# Tuning a two-helix minibinder against a Murdochiella DUF4406 protein

The starting design is a 64-residue minibinder that rests two helices against strands and loops of a DUF4406 domain-containing protein from Murdochiella. All structures and outcomes here reflect how a computer model sees the interface, and none comes from an experiment.

Target sequence: MTVFFEQKEKRKPAAYICAPYAGDVEKNKKVAIDFGKMAHEKGFLPIIPHLLFPYLDDVTDREEAMSMCLEVVERCDTLFVLSDVITSGMKREIDLAKKKEMPIFQFFRLGESVFTEDRLMQ

Starting binder: SLREIKKATQKTVATLEAAFEKVIKMGKSGAITRAQEEFLKGTLAKAIVGLKRLILRIDDLLEQ

The binder's Phe20, Ala45 and Ile48 gather around target Leu110, while its Val49, Lys52, Arg53 and Leu56 lie against target Phe108. Salt bridges join binder Lys52, Arg53 and Glu63 to target Asp84, Asp118 and Lys91, respectively. Each variant is made from the best design so far and compared with it, and a replacement carries forward only where stated.

## 1. E17Y

What happens when tyrosine replaces Glu17 in the binder's first helix?

Result: E17Y comes out far behind in the prediction. Glu17 sits near the similarly charged target Asp84, so removing the acid might seem helpful, yet the variant has no reliable bound arrangement. The ring may be hard to accommodate.

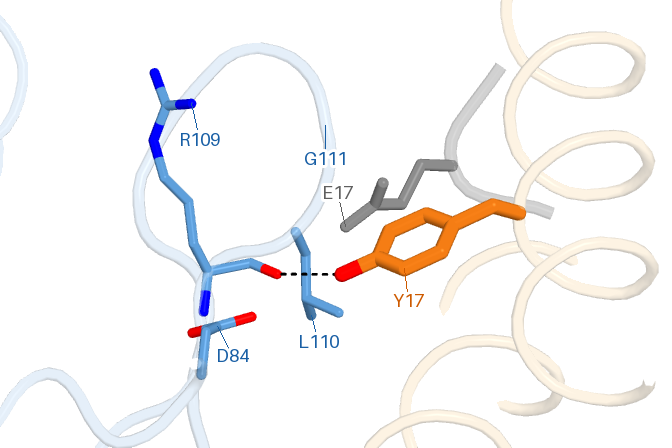
E17Y, with the old side chain in gray, the new one in orange, and target Asp84, Arg109, Leu110 and Gly111 in blue. Each close-up shows one of several predicted models, with close polar atoms joined by dashes; the text follows the consensus of the predictions, so the two can differ.

## 2. K52L

How does leucine fare in place of Lys52 in the binder's second helix?

Result: K52L is predicted to diminish binding sharply. The lysine lies against target Phe108, forms a salt bridge with Asp84 and hydrogen-bonds to the Arg109 backbone. Leucine can make neither polar interaction, which may be why the binder's placement becomes uncertain.

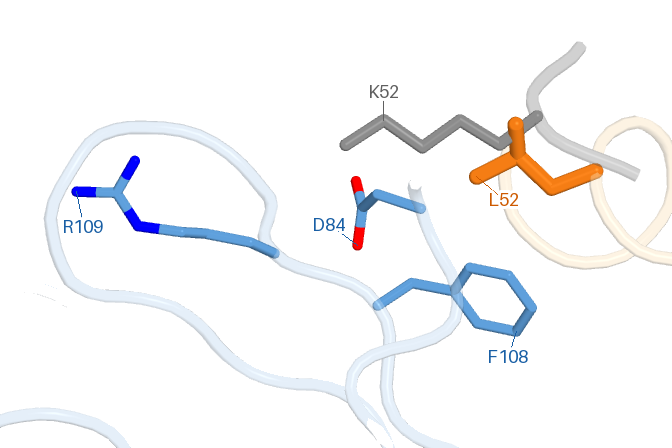
K52L beside target Asp84, Phe108 and Arg109.

## 3. K7E

What does reversing the charge of binder Lys7, early in the first helix, do?

Result: K7E comes out about level in the prediction and is not kept. Neither side chain has a lasting contact with the target, consistent with a position outside the interface.

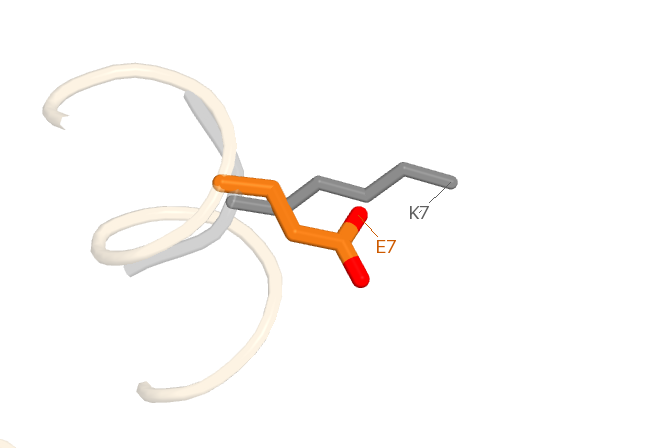
K7E, with no target residue near enough to show.

## 4. E21D

What follows from shortening Glu21, in the binder's first helix, to aspartate?

Result: E21D outperforms in silico and is carried forward. Aspartate keeps the contact with target Gly111 and the hydrogen bond to the Glu112 backbone. It no longer presses against Glu112, although the like charges remain close. The shorter acid may fit this loop more comfortably.

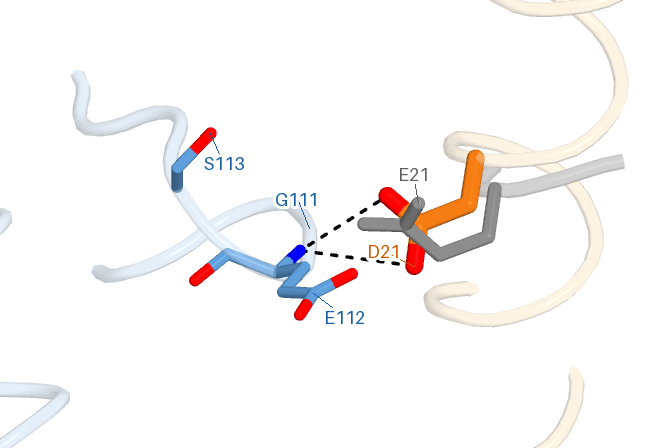
E21D with target Gly111, Glu112 and Ser113.

## 5. E17V

How does a small, branched valine do in place of binder Glu17?

Result: E17V underperforms in silico. It removes the negative charge near target Asp84 and adds a nonpolar contact with Leu110. Both look favorable, so the contacts do not explain the loss.

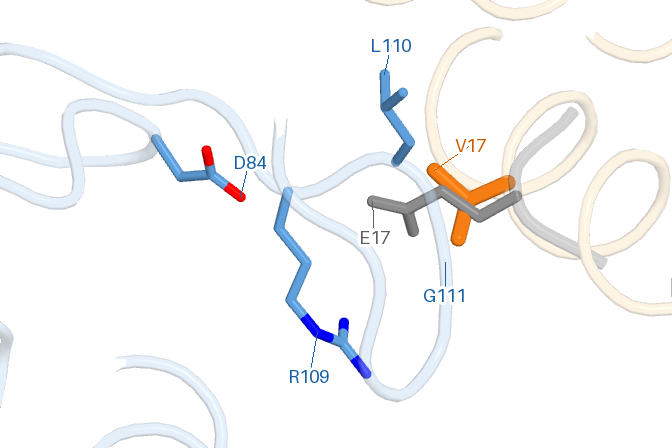
E17V among target Asp84, Arg109, Leu110 and Gly111.

## 6. I48E

What if Ile48, in the binder's second helix, becomes glutamate?

Result: The prediction puts I48E far behind. Isoleucine nestles against target Leu110, whereas the variant cannot be placed with confidence. Burying a charge against a hydrophobic side chain is probably too costly.

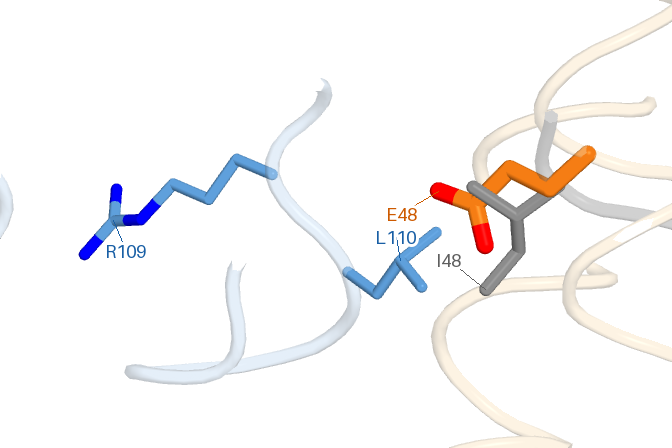
I48E next to target Arg109 and Leu110.

## 7. F20S

What is the effect of serine in place of Phe20 in the binder's first helix?

Result: F20S is predicted to diminish binding greatly. The phenyl ring covers target Leu110 and Val114, and without it no dependable complex emerges. Serine is likely too small and polar for this patch.

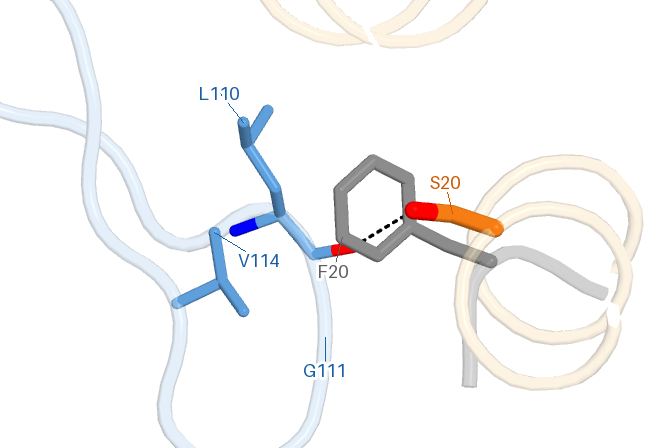
F20S with target Leu110, Gly111 and Val114.

## 8. F20W

How does tryptophan compare with phenylalanine at binder position 20?

Result: F20W comes out behind in the prediction. It still reaches target Leu110 and Val114, but binder Asp21 loses its packing against target Gly111, as does binder Arg53 against target Leu120. The larger ring may nudge the binder out of position.

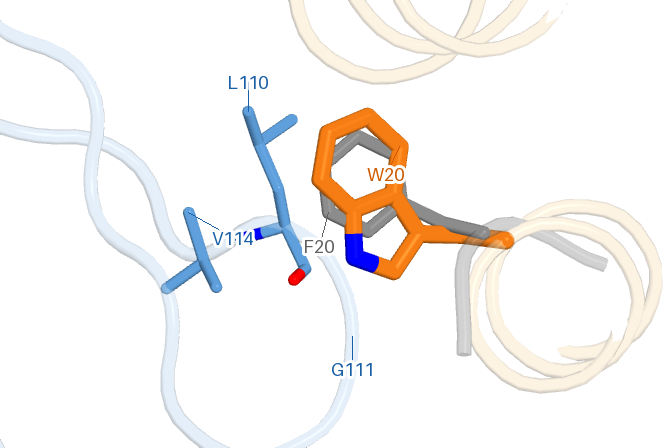
F20W facing target Leu110, Gly111 and Val114.

## 9. K52A

What happens when binder Lys52 is trimmed to alanine?

Result: K52A underperforms by a wide margin in silico. Alanine still touches target Phe108 but gives up the Asp84 salt bridge and the bond to the Arg109 backbone. Binder Glu17 now meets target Leu110, while binder Arg53 leaves target Leu120. Nonpolar contact alone appears insufficient at position 52.

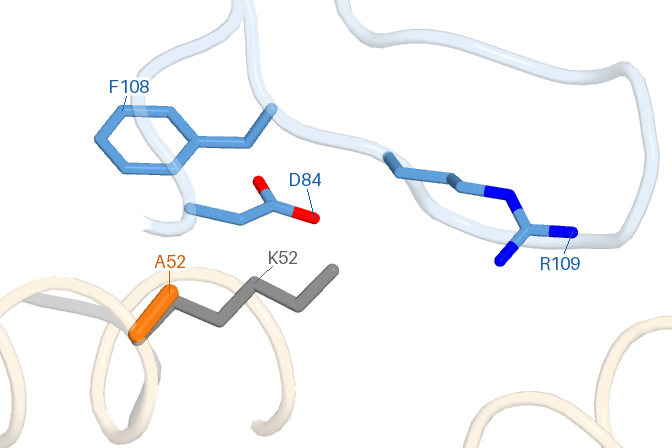
K52A near target Asp84, Phe108 and Arg109.

## 10. I24V

What happens when Ile24, in the binder's first helix, is trimmed to valine?

Result: I24V is predicted to boost binding and joins E21D in the best design so far. Isoleucine only grazes target Val114, and valine makes no persistent contact. The gains lie on the other helix: binder Val49 meets target Met121, and binder Arg53 trades its contact with target Leu120 for hydrogen bonds to the backbones of Asp118 and Met121. The smaller side chain may let the binder settle against the target's C-terminal tail.

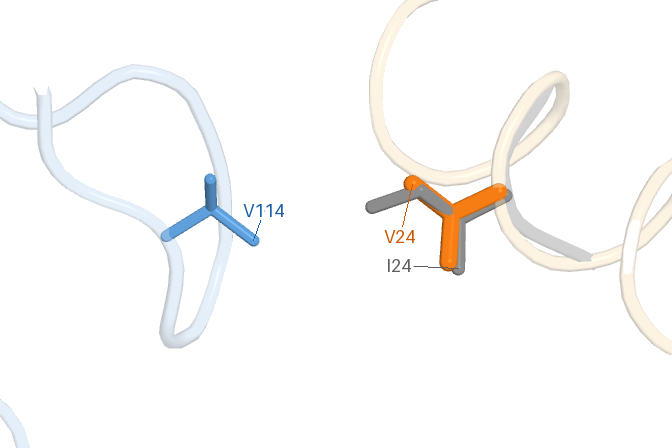
I24V alongside target Val114.

## 11. D21E

With Val24 in place, what does returning binder Asp21 to glutamate do?

Result: D21E falls far behind in the prediction. Glutamate keeps the target Gly111 contact and the Glu112 backbone bond, but the tail contacts that arrived with I24V disappear. The extra methylene may shift how the whole binder sits.

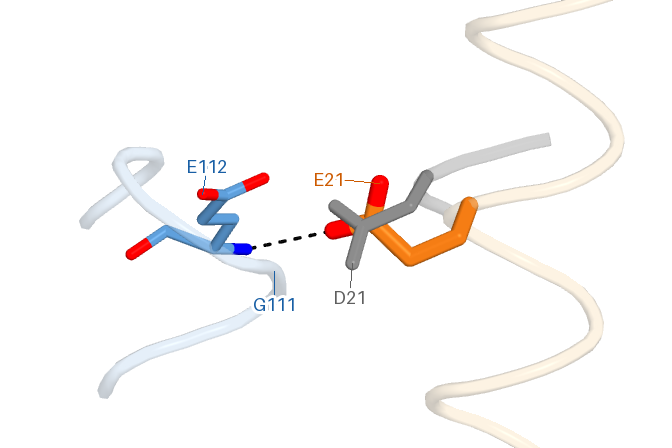
D21E beside target Gly111 and Glu112.

## 12. K52N

How does a polar asparagine fare in place of binder Lys52?

Result: K52N is predicted to diminish binding severely, and the binder finds no well-defined position. Asparagine can donate hydrogen bonds, but it lacks the charge to pair with target Asp84 and is probably too short to reach the Arg109 backbone.

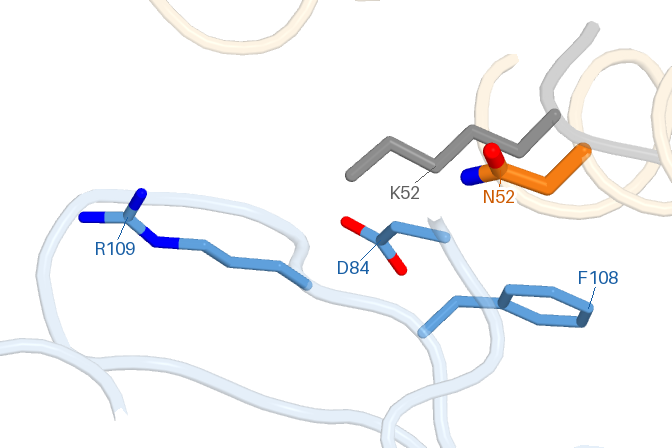
K52N with target Asp84, Phe108 and Arg109.

## 13. K52L

What does leucine at position 52 do in a binder carrying E21D/I24V?

Result: K52L again underperforms heavily in silico, with no trustworthy bound arrangement. The retained replacements apparently cannot make up for lysine's links to target Asp84 and Arg109.

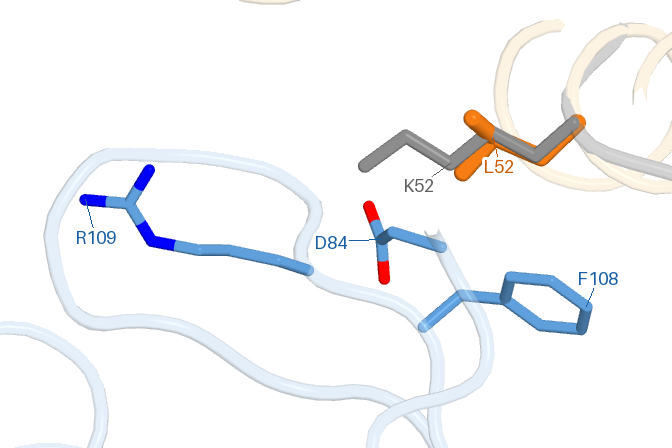
K52L next to target Asp84, Phe108 and Arg109.

## 14. E17S

What if binder Glu17 becomes a small, neutral serine?

Result: The prediction places E17S behind. Serine removes the like charge near target Asp84 and just brushes Gly111. Binder Arg53 returns to target Leu120 and the tail contacts gained with I24V vanish, suggesting a slide back toward the earlier seating.

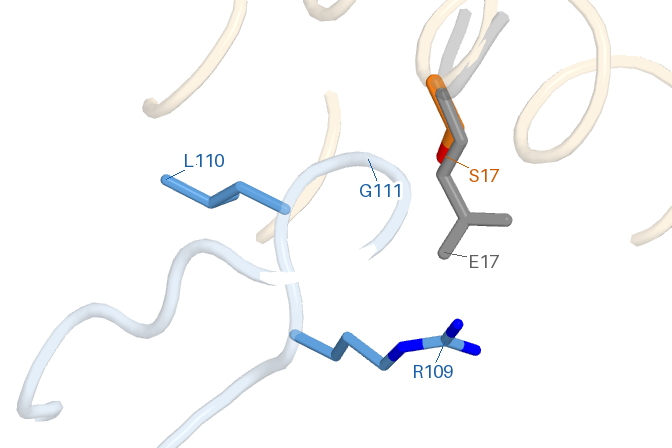
E17S near target Arg109, Leu110 and Gly111.

## 15. D21K

What comes of swapping binder Asp21 for a positive lysine?

Result: D21K is predicted to diminish binding steeply. Lysine forms a salt bridge with target Glu112 but loses the bond to that residue's backbone and the Gly111 contact. The recently gained tail contacts go too. Fitting the loop's backbone seems to matter more than complementing its charge.

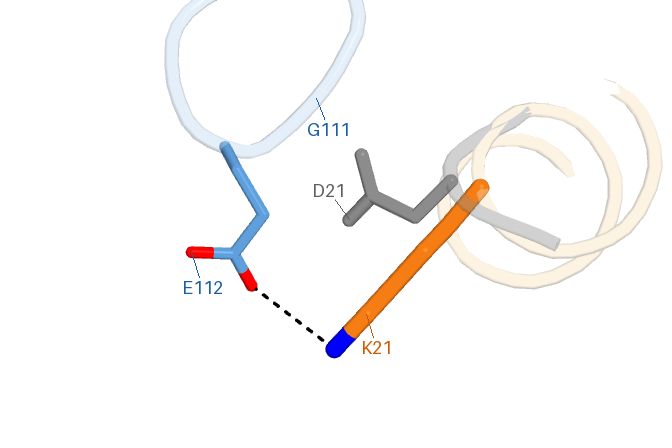
D21K with target Gly111 and Glu112.

## 16. R53I

How does isoleucine do in place of Arg53 in the binder's second helix?

Result: R53I underperforms in silico. Isoleucine stays against target Phe108 but cannot reproduce the Asp118 salt bridge or the backbone bonds to Asp118, Met121 and Gln122, which probably accounts for the decline. Binder Val49 also loses target Met121, and binder Leu56 moves from target Ser83 to Val85.

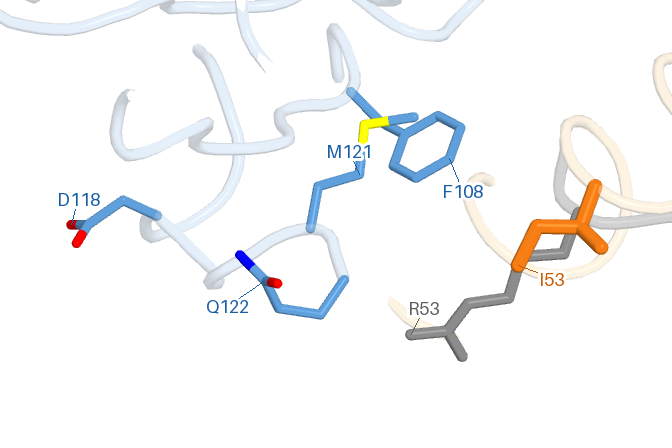
R53I among target Phe108, Asp118, Met121 and Gln122.

## 17. E17Q

What happens when binder Glu17 becomes glutamine, its uncharged counterpart?

Result: E17Q comes out far behind in the prediction. Glutamine only skims target Arg109 and Leu110, and the tail contacts gained with I24V are lost. Since the shape hardly changes, the acid itself may matter, though its contacts do not show why.

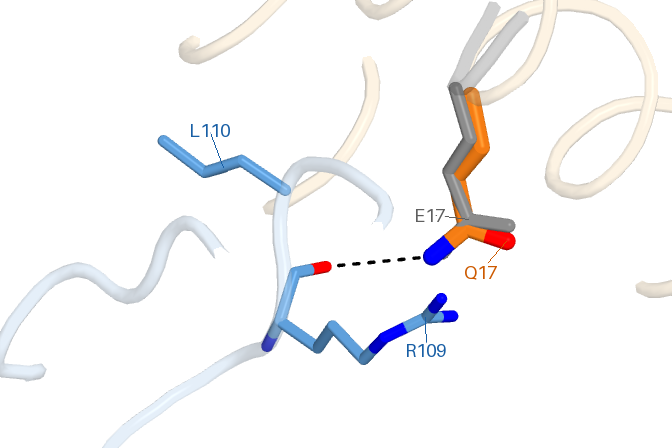
E17Q beside target Arg109 and Leu110.

## 18. F20Y

What does adding a hydroxyl to binder Phe20 do?

Result: F20Y is predicted to diminish binding. Tyrosine still covers target Leu110 and Val114, and binder Leu56 picks up target Val85, but the newer tail contacts drop away. Making room for the polar hydroxyl may tilt the binder.

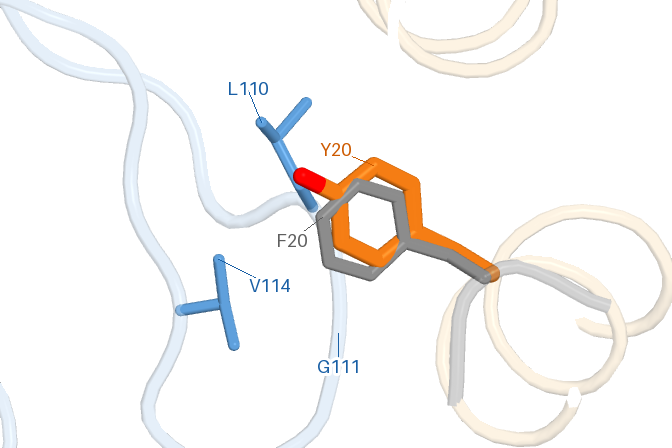
F20Y with target Leu110, Gly111 and Val114.

## 19. D60E

What follows from lengthening Asp60, late in the binder's second helix, to glutamate?

Result: D60E underperforms in silico. Neither acid contacts the target consistently, yet binder Val49 loses target Met121 and binder Arg53 loses its backbone bonds to Asp118 and Met121. The effect seems indirect, and its cause is unclear.

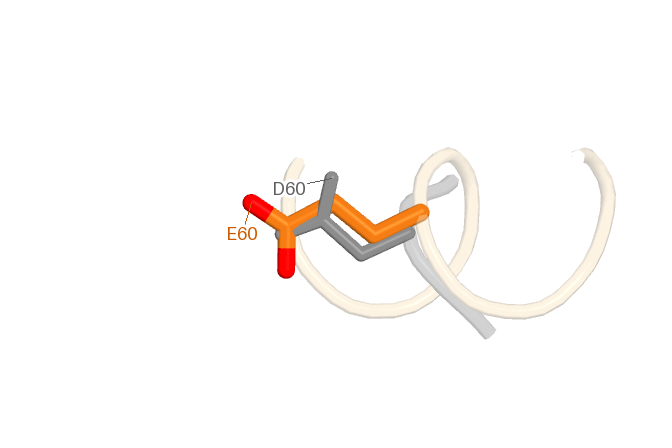
D60E, with no target residue close enough to draw.

## The final design

The best design overall carries E21D/I24V. It comes out far ahead of the start in the prediction, with a confidently modelled interface.

Final binder: SLREIKKATQKTVATLEAAFDKVVKMGKSGAITRAQEEFLKGTLAKAIVGLKRLILRIDDLLEQ

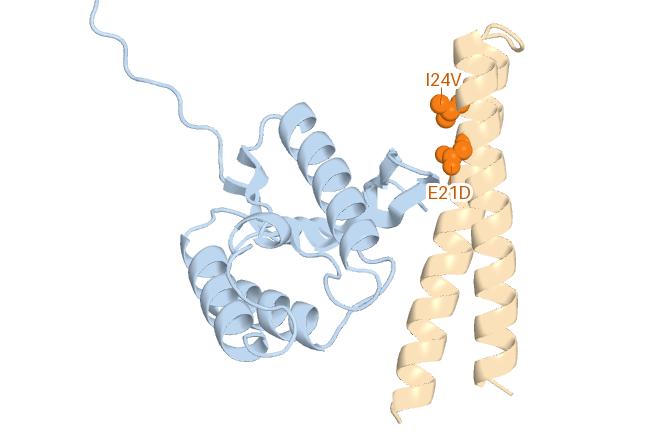
The final complex, with the target in pale blue, the binder in pale orange and the side chains changed by E21D/I24V as orange spheres.

## What does this target want from a binder?

The predictions favor nonpolar cover for target Phe108, Leu110 and Val114, supplied by binder Phe20, Ala45, Ile48, Val49 and Leu56. Position 20 does best with phenylalanine: larger rings fall behind and serine far behind. An acid at position 48 is also very costly.

Beside this patch, they favor long, positive side chains that combine packing, a salt bridge and backbone hydrogen bonding. Binder Lys52 does this at target Asp84 and Arg109, and every replacement tried there loses heavily. Binder Arg53 plays a similar part at target Asp118 and the tail.

On the binder's first helix, the preferred residues among those tried are glutamate at 17, a short aspartate at 21 and a compact valine at 24. The predictions argue against removing Glu17 or reversing the charge of Asp21 merely because a target acid is nearby. They also disfavor replacements, even conservative ones, that pull the second helix away from target Met121.